Side-chain swaps in a nanobody against a DUF6438 domain-containing protein

The target was a DUF6438 domain-containing protein from Croceimicrobium.

Target sequence: MKRLIPFSFLLLSLGACSPPTEMYNYISEDNESWSFDWESKGCMGTCAIYRARMDGNILRFRGMRNTQFQGDTLIANQKAFNDSLAMQLQQLKFMGLDSLYQVDESADGPQYVYRFQYRGKDGNFDKKVRSIQNEPKELVELRRWLNKQLQKKGLL

Starting nanobody, numbered sequentially like the target: QVQLVESGGGLVQAGGSLRLSCTASGYTGNFYLFAWYRQAPGKERELVAAILDHGTTAYADSVKGRFTISRDNTKNTVSLQMDSLKPEDTAVYYCNAQEIDDDDTVYTEFWGQGTQVTVSS

Computed backbone of the complex, before any changes:
């Protein structure tokens, strides 16, 4: 029995472009980088209003309302945070998420904005996700982890 | 249009001092952030120090207590005073400047071409 069945499984990986984790930590030309921004725009109640950014090993934070720290600050030496964040963004397949999670235009709840940016020799990626309602469980888990990191640092 | 020009690099003996300077041209506002990065041969580029437009600073652990970042907003200049230099500080030092759009999370960054710092034993 010598028949090879030539069956092409066409695996189209549409919209799932995750940055390689190693690209955040290896030697590269100056034009290779990634950053992740996340923002809580608040709600009608006592939700925090803040903006945060991980860029390399620097965490930037702007606390605007209902945060432990008010104003702008920087925290350097964030390699562990940066590496864990990169791993979670890859596992979540952040680049494959929808740009907007909303069920009802009249919905009145906390609004979150997330942005991943990558610039490298294989191309640039810029993905923004706005979340109002009905977001994936994995994105909720990421936000909870991010909030815990900010709380440990006395920021949130 | 925006150009960052570093100066003040050179050769110095261990324990010595250097002062790096970086001036931005082609920009009339204040940058949100200035930073110094460095890269030694065969190593990844790493943050050395950063300073916000209102003066908040952050330093890599390897340089805390030895290096001081400062900025002059009237001249669009950032400086790095480097004291108690060690051979491990040998690298090309790059100036970085960033803008932020307050309406969203858009950052624009600019890089200098770098200046060599060499610390001999």
């Amino acid at each position: 029995m010598k028949r090879l069945i030539p069956f092409s499984f066409l695996l189209l990986s549409l919209g799932a472009c995750s940055p390689p984790t190693e690209m955040y930590n290896y030697i590269s030309e100056d034009n290779e980088s990634w950053s992740f921004d996340w923002e809580s725009k608040g709600c009608m109640g006592t939700c925090a209003i803040y903006r945060a950014r991980m860029d390399g090993n620097i965490l930037r934070f702007r606390g605007m309302r209902n945060t432990q720290f008010q104003g702008d600050t920087l925290i350097a030496n964030q390699k562990a945070f940066n590496d864990s964040l990169a791993m979670q963004l890859q596992q979540l397949k952040f680049m494959g998420l929808d740009s907007l999670y909303q069920v009802d235009e009249s919905a009145d709840g906390p609004q979150y904005v997330y942005r991943f940016q990558y610039r490298g020799k294989d191309g640039n990626f810029d993905k923004k996700v706005r979340s109002i309602q009905n977001e994936p469980k994995e994105l909720v888990e990421l936000r909870r982890w991010l909030n815990k990191q900010l709380q440990k640092k006395g920021l949130l | 249009q925006v150009q960052l020009v570093e100066s003040g690099g050179g050769l110095v003996q261990a324990g010595g001092s250097l002062r790096l300077s970086c001036t931005a041209s082609g920009y009339t506002g204040n940058f949100y952030l200035f930073a110094w990065y460095r890269q030694a041969p065969g190593k990844e580029r790493e943050l050395v120090a950063a300073i916000l437009d209102h003066g908040t600073t952050a330093y890599a652990d390897s340089v805390k207590g030895r290096f001081t970042i400062s900025r002059d907003n009237t001249k669009n200049t950032v400086s790095l005073q480097m004291d108690s230099l060690k051979p491990e500080d040998t690298a090309v030092y790059y100036c970085n400047a960033q803008e932020i759009d307050d309406d969203d999370t858009v950052y624009t960054e600019f890089w200098g071409q770098g200046t060599q710092v060499t610390v001999s034993s």

All structures and binding outcomes described here were computed rather than measured.

Round 1 put aspartate in place of the binder's Gln98, which hydrogen-bonded to target Arg60, and arginine in place of Tyr107, which lay against target Arg53. The pair was predicted to weaken binding relative to the starting design. No reliable binding mode emerged. An arginine facing the target's arginines may have been repelled, but the two swaps could not be judged separately.

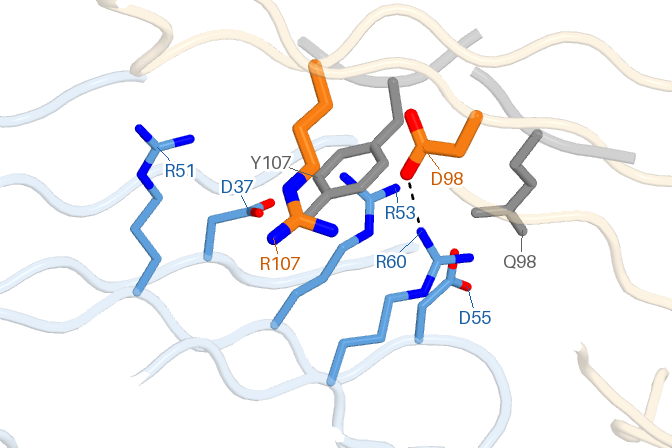
Aspartate at 98 and arginine at 107 near target Arg53 and Arg60, with old side chains gray, new ones orange and target residues blue. Only one of the repeated predictions is pictured each time, with dashes for its possible hydrogen bonds; the text follows the consensus of the predictions, so the two can differ.

Round 2 tried tryptophan alone in place of Tyr107, the CDR3 neighbor of target Arg53. The ranking was essentially unchanged. The larger ring touched target Asp37, Arg53 and Arg60 and hydrogen-bonded to Asp37, suggesting that either aromatic could serve here.

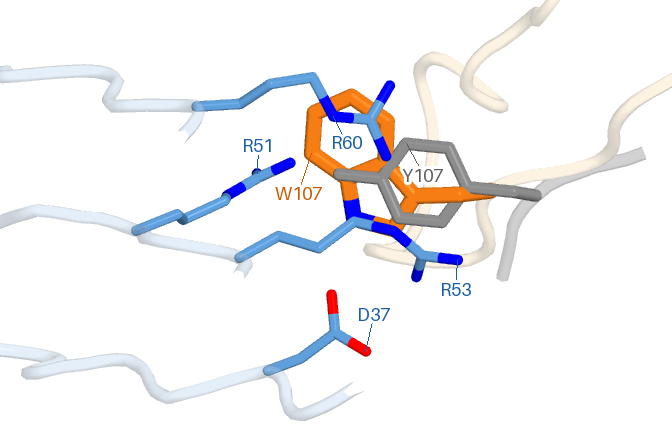
Tryptophan in place of Tyr107, with target Asp37, Arg53 and Arg60.

In round 3, phenylalanine went in place of Ala50, a CDR2 residue that only grazed target Ile58 and Leu74. The design ranked far lower and could not be placed with confidence. Although those neighbors are hydrophobic, there was probably too little room for a ring.

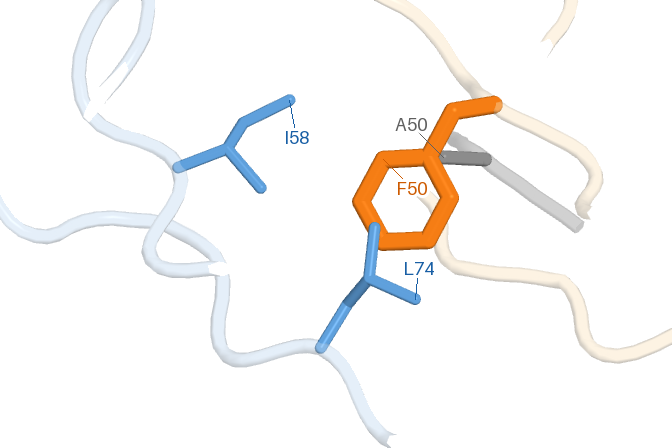
Phenylalanine in place of Ala50, with target Ile58 and Leu74.

Round 4 placed tyrosine at Thr56, in CDR2 and in light contact with target Asp72, Thr73 and Leu74. This was predicted to impair binding severely. No dependable complex was obtained, perhaps because the bulky ring disturbed the fit of CDR2 against this stretch.

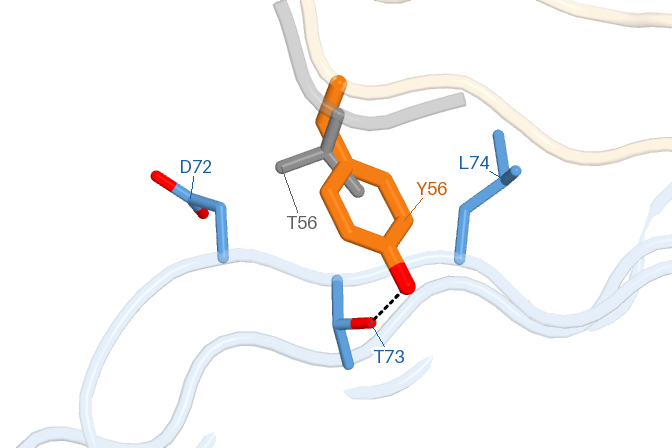
Tyrosine in place of Thr56, with target Asp72, Thr73 and Leu74.

Round 5 tested proline in place of Asp104, a CDR3 residue that brushed target Arg51 and Lys128. The swap was expected to reduce affinity. Proline rested on target Glu39 and Arg51 and made a backbone hydrogen bond to the latter, while binder Leu33 lost target Leu74. Stiffening the loop or removing an acid near basic residues may have been the cost.

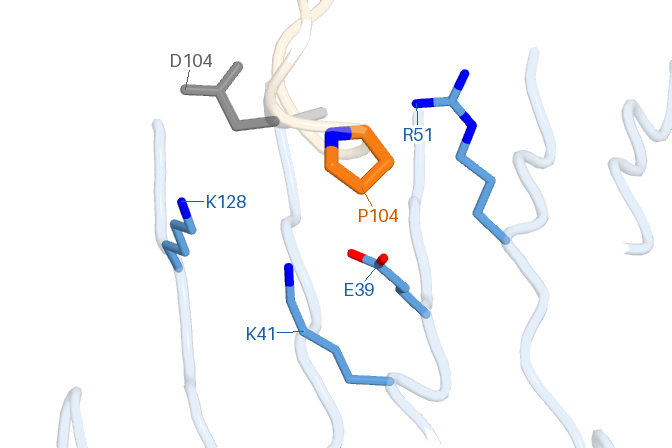
Proline in place of Asp104, with target Glu39, Arg51 and Lys128.

Round 6 put proline in place of Asp101, also in CDR3 and only marginally touching target Arg51. Predicted binding held steady. Proline was just as peripheral, so this side chain apparently contributed little, and the starting design remained the current lead.

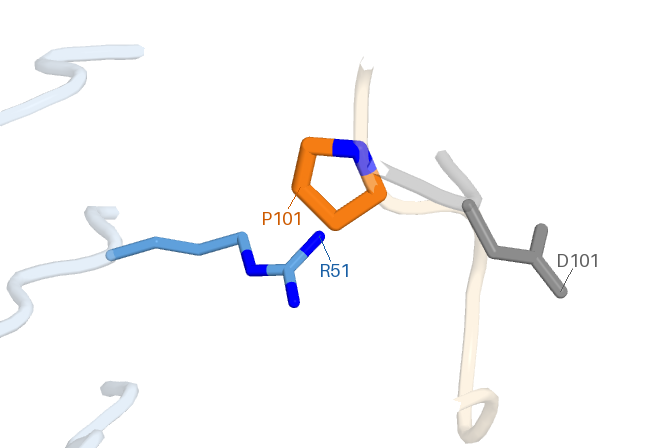
Proline in place of Asp101, with target Arg51.

Round 7 combined methionine in place of Leu33, which sat against target Leu74, with leucine in place of Glu109, which formed a salt bridge with target Arg119 but lay near the like-charged Asp55. The combination ranked lower. The binder shifted, Met33 found no lasting contact, and Leu109 leaned on Arg119. Binder Leu52 traded target Asp72 for Arg60, and binder Gln98 lost its bond to Arg60. Either swap could have been responsible.

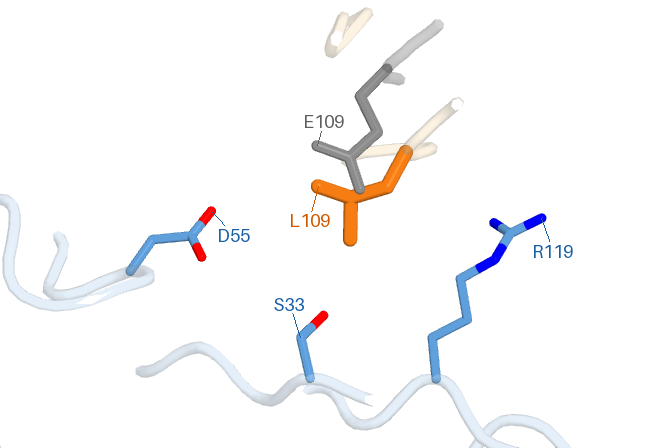
Leucine in place of Glu109, with target Asp55 and Arg119.

Round 8 introduced leucine in place of Thr105, a CDR3 residue resting on target Arg51. It was predicted to strengthen binding, and the design became the current lead. Leucine contacted target Asp37, Glu39, Arg51 and Val113, probably filling space over the valine and the nonpolar stems of the charged side chains. Nearby, binder Asp102 gained a salt bridge with target Arg51, the Asp104 backbone bonded to target Arg115, and Tyr107 reached target Arg60.

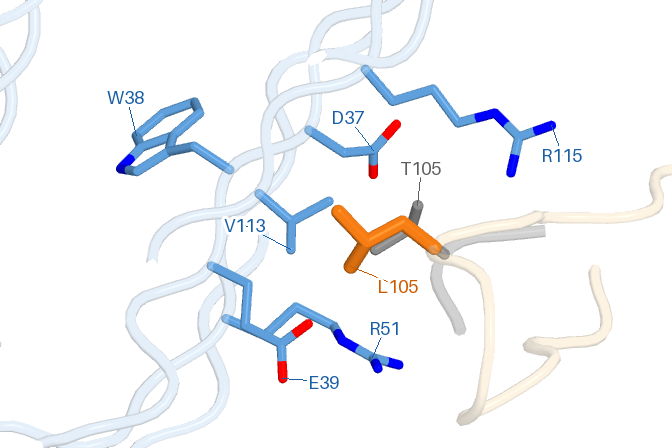
Leucine in place of Thr105, with target Asp37, Glu39, Arg51 and Val113.

In round 9, glutamate went in place of Asp104, whose backbone bonded to target Arg115. The design ranked level with the current lead and was not kept. Glutamate preserved that bond and added a salt bridge with target Lys128, which may have been too exposed to water to count for much.

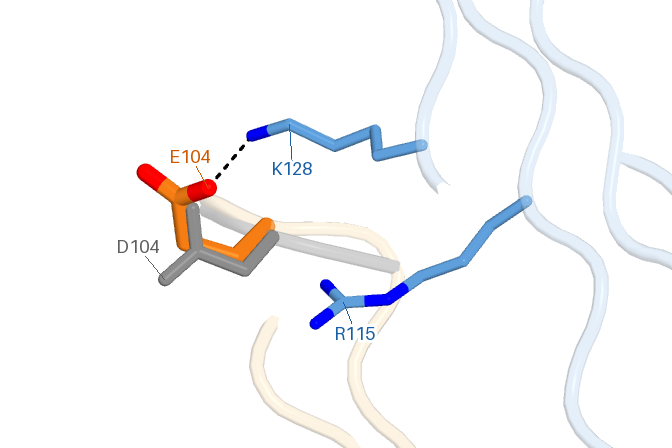
Glutamate in place of Asp104, with target Arg115 and Lys128.

Round 10 tried lysine in place of Leu105, then nestled among target Asp37, Glu39, Arg51 and Val113. This was predicted to weaken binding. Lysine made a backbone bond to target Arg115 but kept only Arg51 of those neighbors, bringing like charges together. Binder Leu52 also lost target Thr73, and Asp102 its bridge to target Arg62. Despite the nearby acids, the site seemed to prefer a nonpolar side chain.

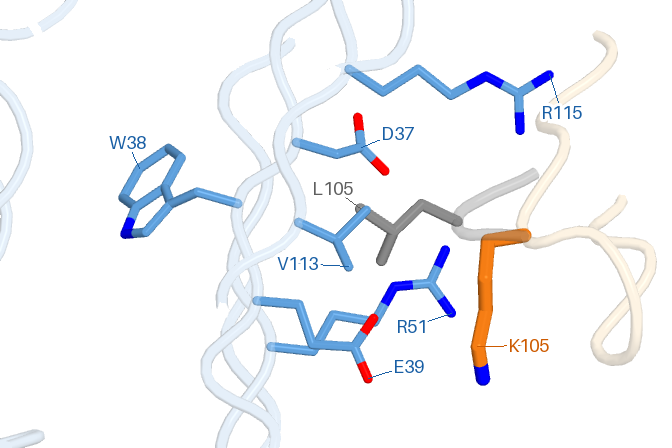
Lysine in place of Leu105, with target Asp37, Glu39, Arg51 and Val113.

Round 11 put asparagine in place of His54, a CDR2 residue that lay against target Asp72 and hydrogen-bonded to its backbone. The swap was expected to enhance affinity and joined the current lead. Asparagine kept the bond without the packing. A compact amide may have supplied it more easily, though the contacts did not explain the gain.

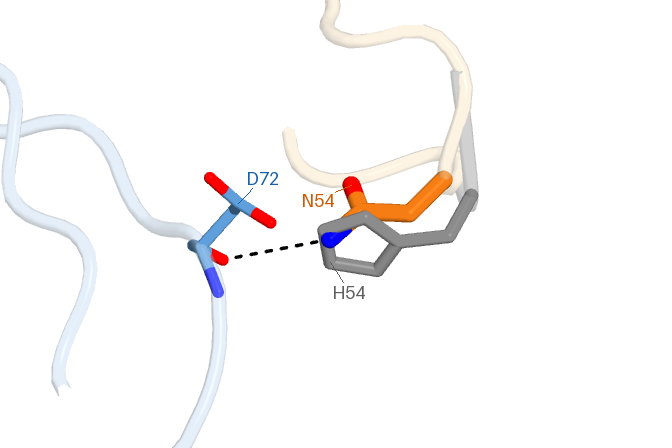
Asparagine in place of His54, with target Asp72.

Round 12 placed phenylalanine at both Leu52, which covered target Asp72, Thr73 and Leu74, and Tyr59, whose backbone bonded to target Asn77. The pair ranked much lower and left the binder's position uncertain. Crowding at 52 was a plausible cause, since a backbone bond does not need tyrosine's hydroxyl, but neither swap was tested alone.

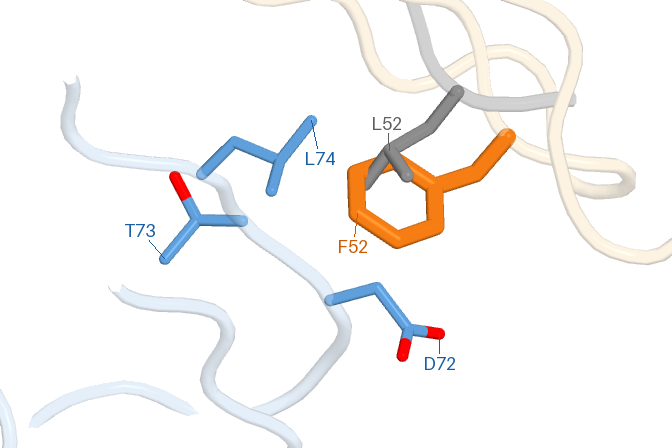
Phenylalanine in place of Leu52, with target Asp72, Thr73 and Leu74.

Round 13 tested alanine in place of Val106, a CDR3 residue that skimmed target Arg115 and Gln117. Expected affinity hardly moved, and the swap was dropped. Alanine lightly touched target Arg51 and Arg115, while binder Arg45 met target Ile27 and the Asp101 backbone bonded to Arg51. The valine side chain appeared dispensable.

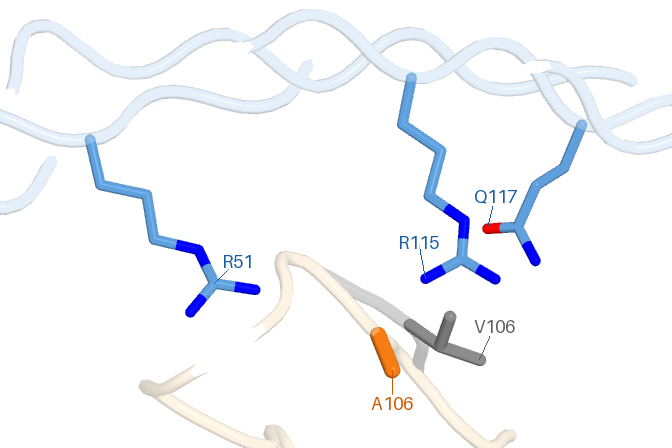
Alanine in place of Val106, with target Arg51, Arg115 and Gln117.

In round 14, alanine went in place of Asp103, a CDR3 residue with no consistent target contact. The design ranked about the same and was set aside. Alanine merely grazed target Arg51, suggesting little role for this side chain at that stage.

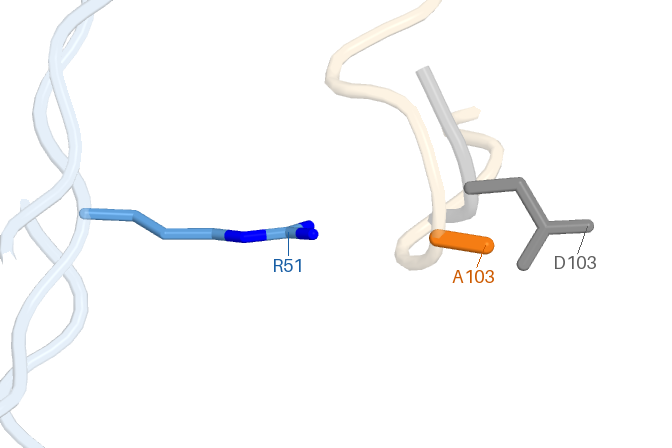
Alanine in place of Asp103, with target Arg51.

Round 15 paired serine in place of Tyr32, a CDR1 residue that rested on target Arg60 and hydrogen-bonded to Asp72, with glutamate in place of Ile100, which had no stable contact. Together they were predicted to improve binding, and both were carried forward. Ser32 hydrogen-bonded to Arg60, and Glu100 formed salt bridges with target Arg51, Arg60 and Arg62. Binder Leu52 gained Arg60 as Leu33 and Gln98 lost it, Leu105 reached target Trp38, and binder Asp53 came near the like-charged Asp72. An acid among arginines offered a likely explanation, but the credit could not be divided.

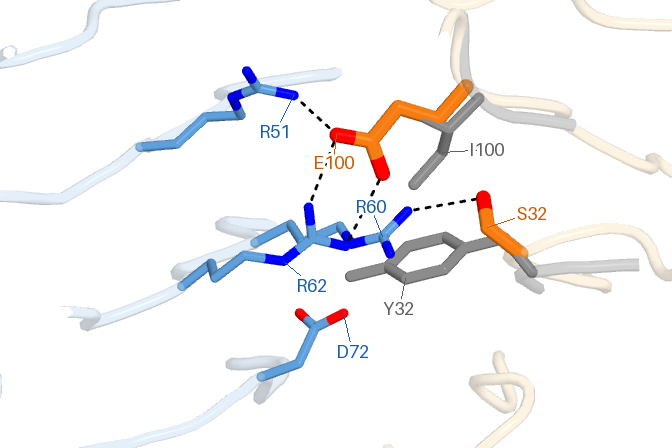
Serine at 32 and glutamate at 100, with target Arg51, Arg60, Arg62 and Asp72.

Round 16 again put glutamate in place of Asp104, which by now formed a salt bridge with target Lys128. The design ranked higher and became the current lead. Glutamate bridged to target Lys41, Lys128 and Arg130, touched Val113 and bonded through its backbone to Arg115, although it also neared the like-charged Glu39. Binder Asp103 paired with Arg115, Tyr107 traded target Asp37 for Arg51, and Glu100 lost its bridge to Arg60. The swaps kept since round 9 may have positioned the loop so that the longer acid could reach this basic cluster.

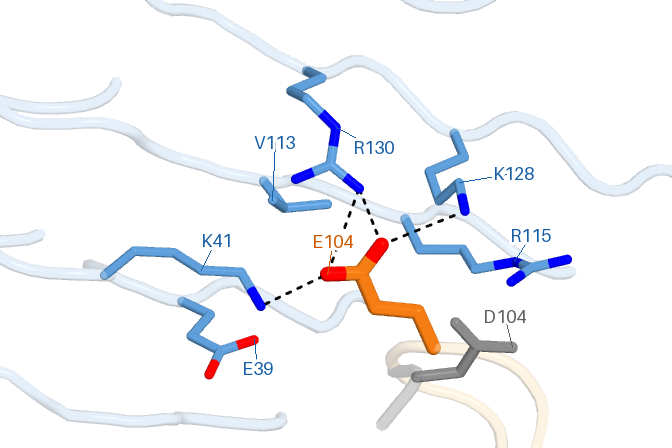
Glutamate in place of Asp104, with target Glu39, Lys41, Lys128 and Arg130.

Round 17 revisited tryptophan in place of Tyr107, which now hydrogen-bonded to target Arg51 and lay against Arg51, Arg53 and Arg60. Affinity was expected to fall sharply. Tryptophan touched those arginines and target Ala52 and Arg62, but the hydrogen bond was gone and the binder shifted. Binder Leu33 replaced Leu52 on Arg60, Tyr37 replaced Gln98 as the partner of target Asp55, and Asp53 moved away from target Asp72. The ring tolerated in round 2 apparently no longer fitted the remodeled interface.

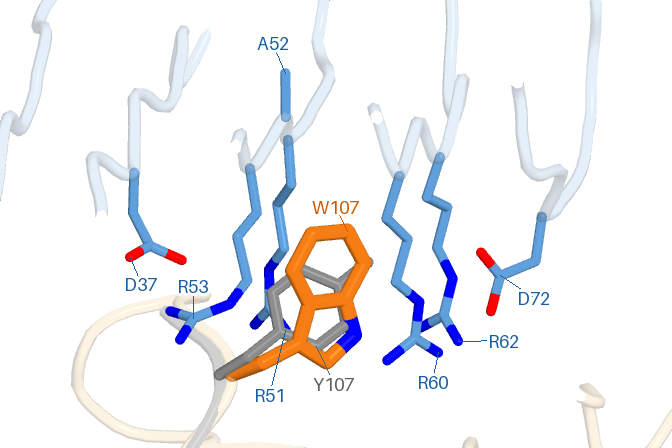
Tryptophan in place of Tyr107, with the old binder laid onto the new pose, near target Arg51, Arg53, Arg60 and Arg62.

The best design was that of round 16, carrying Ser32, Asn54, Glu100, Glu104 and Leu105. It ranked far higher than the starting design, and its interface was predicted with confidence.

Final sequence: QVQLVESGGGLVQAGGSLRLSCTASGYTGNFSLFAWYRQAPGKERELVAAILDNGTTAYADSVKGRFTISRDNTKNTVSLQMDSLKPEDTAVYYCNAQEEDDDELVYTEFWGQGTQVTVSS

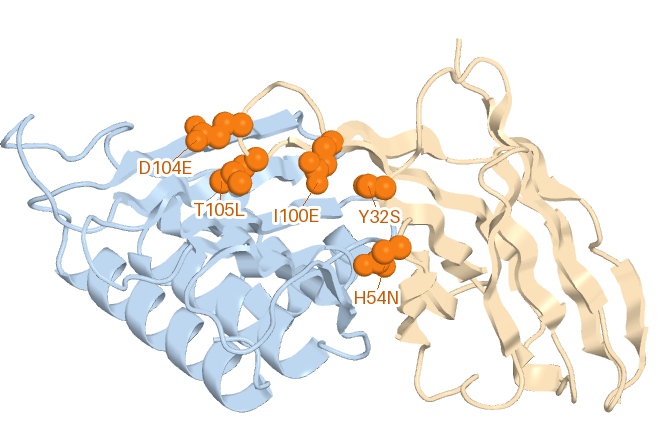
The final complex, with the target pale blue, the binder pale orange and side chains that differ from the start as orange spheres.

The predictions favored a CDR3 that met the target's basic surface with well-placed acids: Glu104 toward target Lys41, Lys128 and Arg130, and Glu100 toward Arg51 and Arg62, the latter swap supported only together with a small, polar Ser32 beside Arg60. They also favored a nonpolar leucine at 105, over target Trp38 and Val113, and tyrosine at 107 against the arginines. In CDR2, they favored a compact asparagine at 54 bonding to the backbone of target Asp72. Binder Leu33, Leu52 and Ala58 covered target Leu74, Leu47 met Ile58, and Tyr59 and Asp61 held Asn77, though none of these was varied alone.

The predictions argued against aromatic rings at binder positions 50 and 56, and possibly 52, as well as proline at 104, lysine at 105 and tryptophan at 107 in the final setting. Positions 101, 103 and 106 tolerated the swaps tried. Because the same swaps at 104 and 107 fared differently as the design changed, a neutral result was worth retesting on a new lead.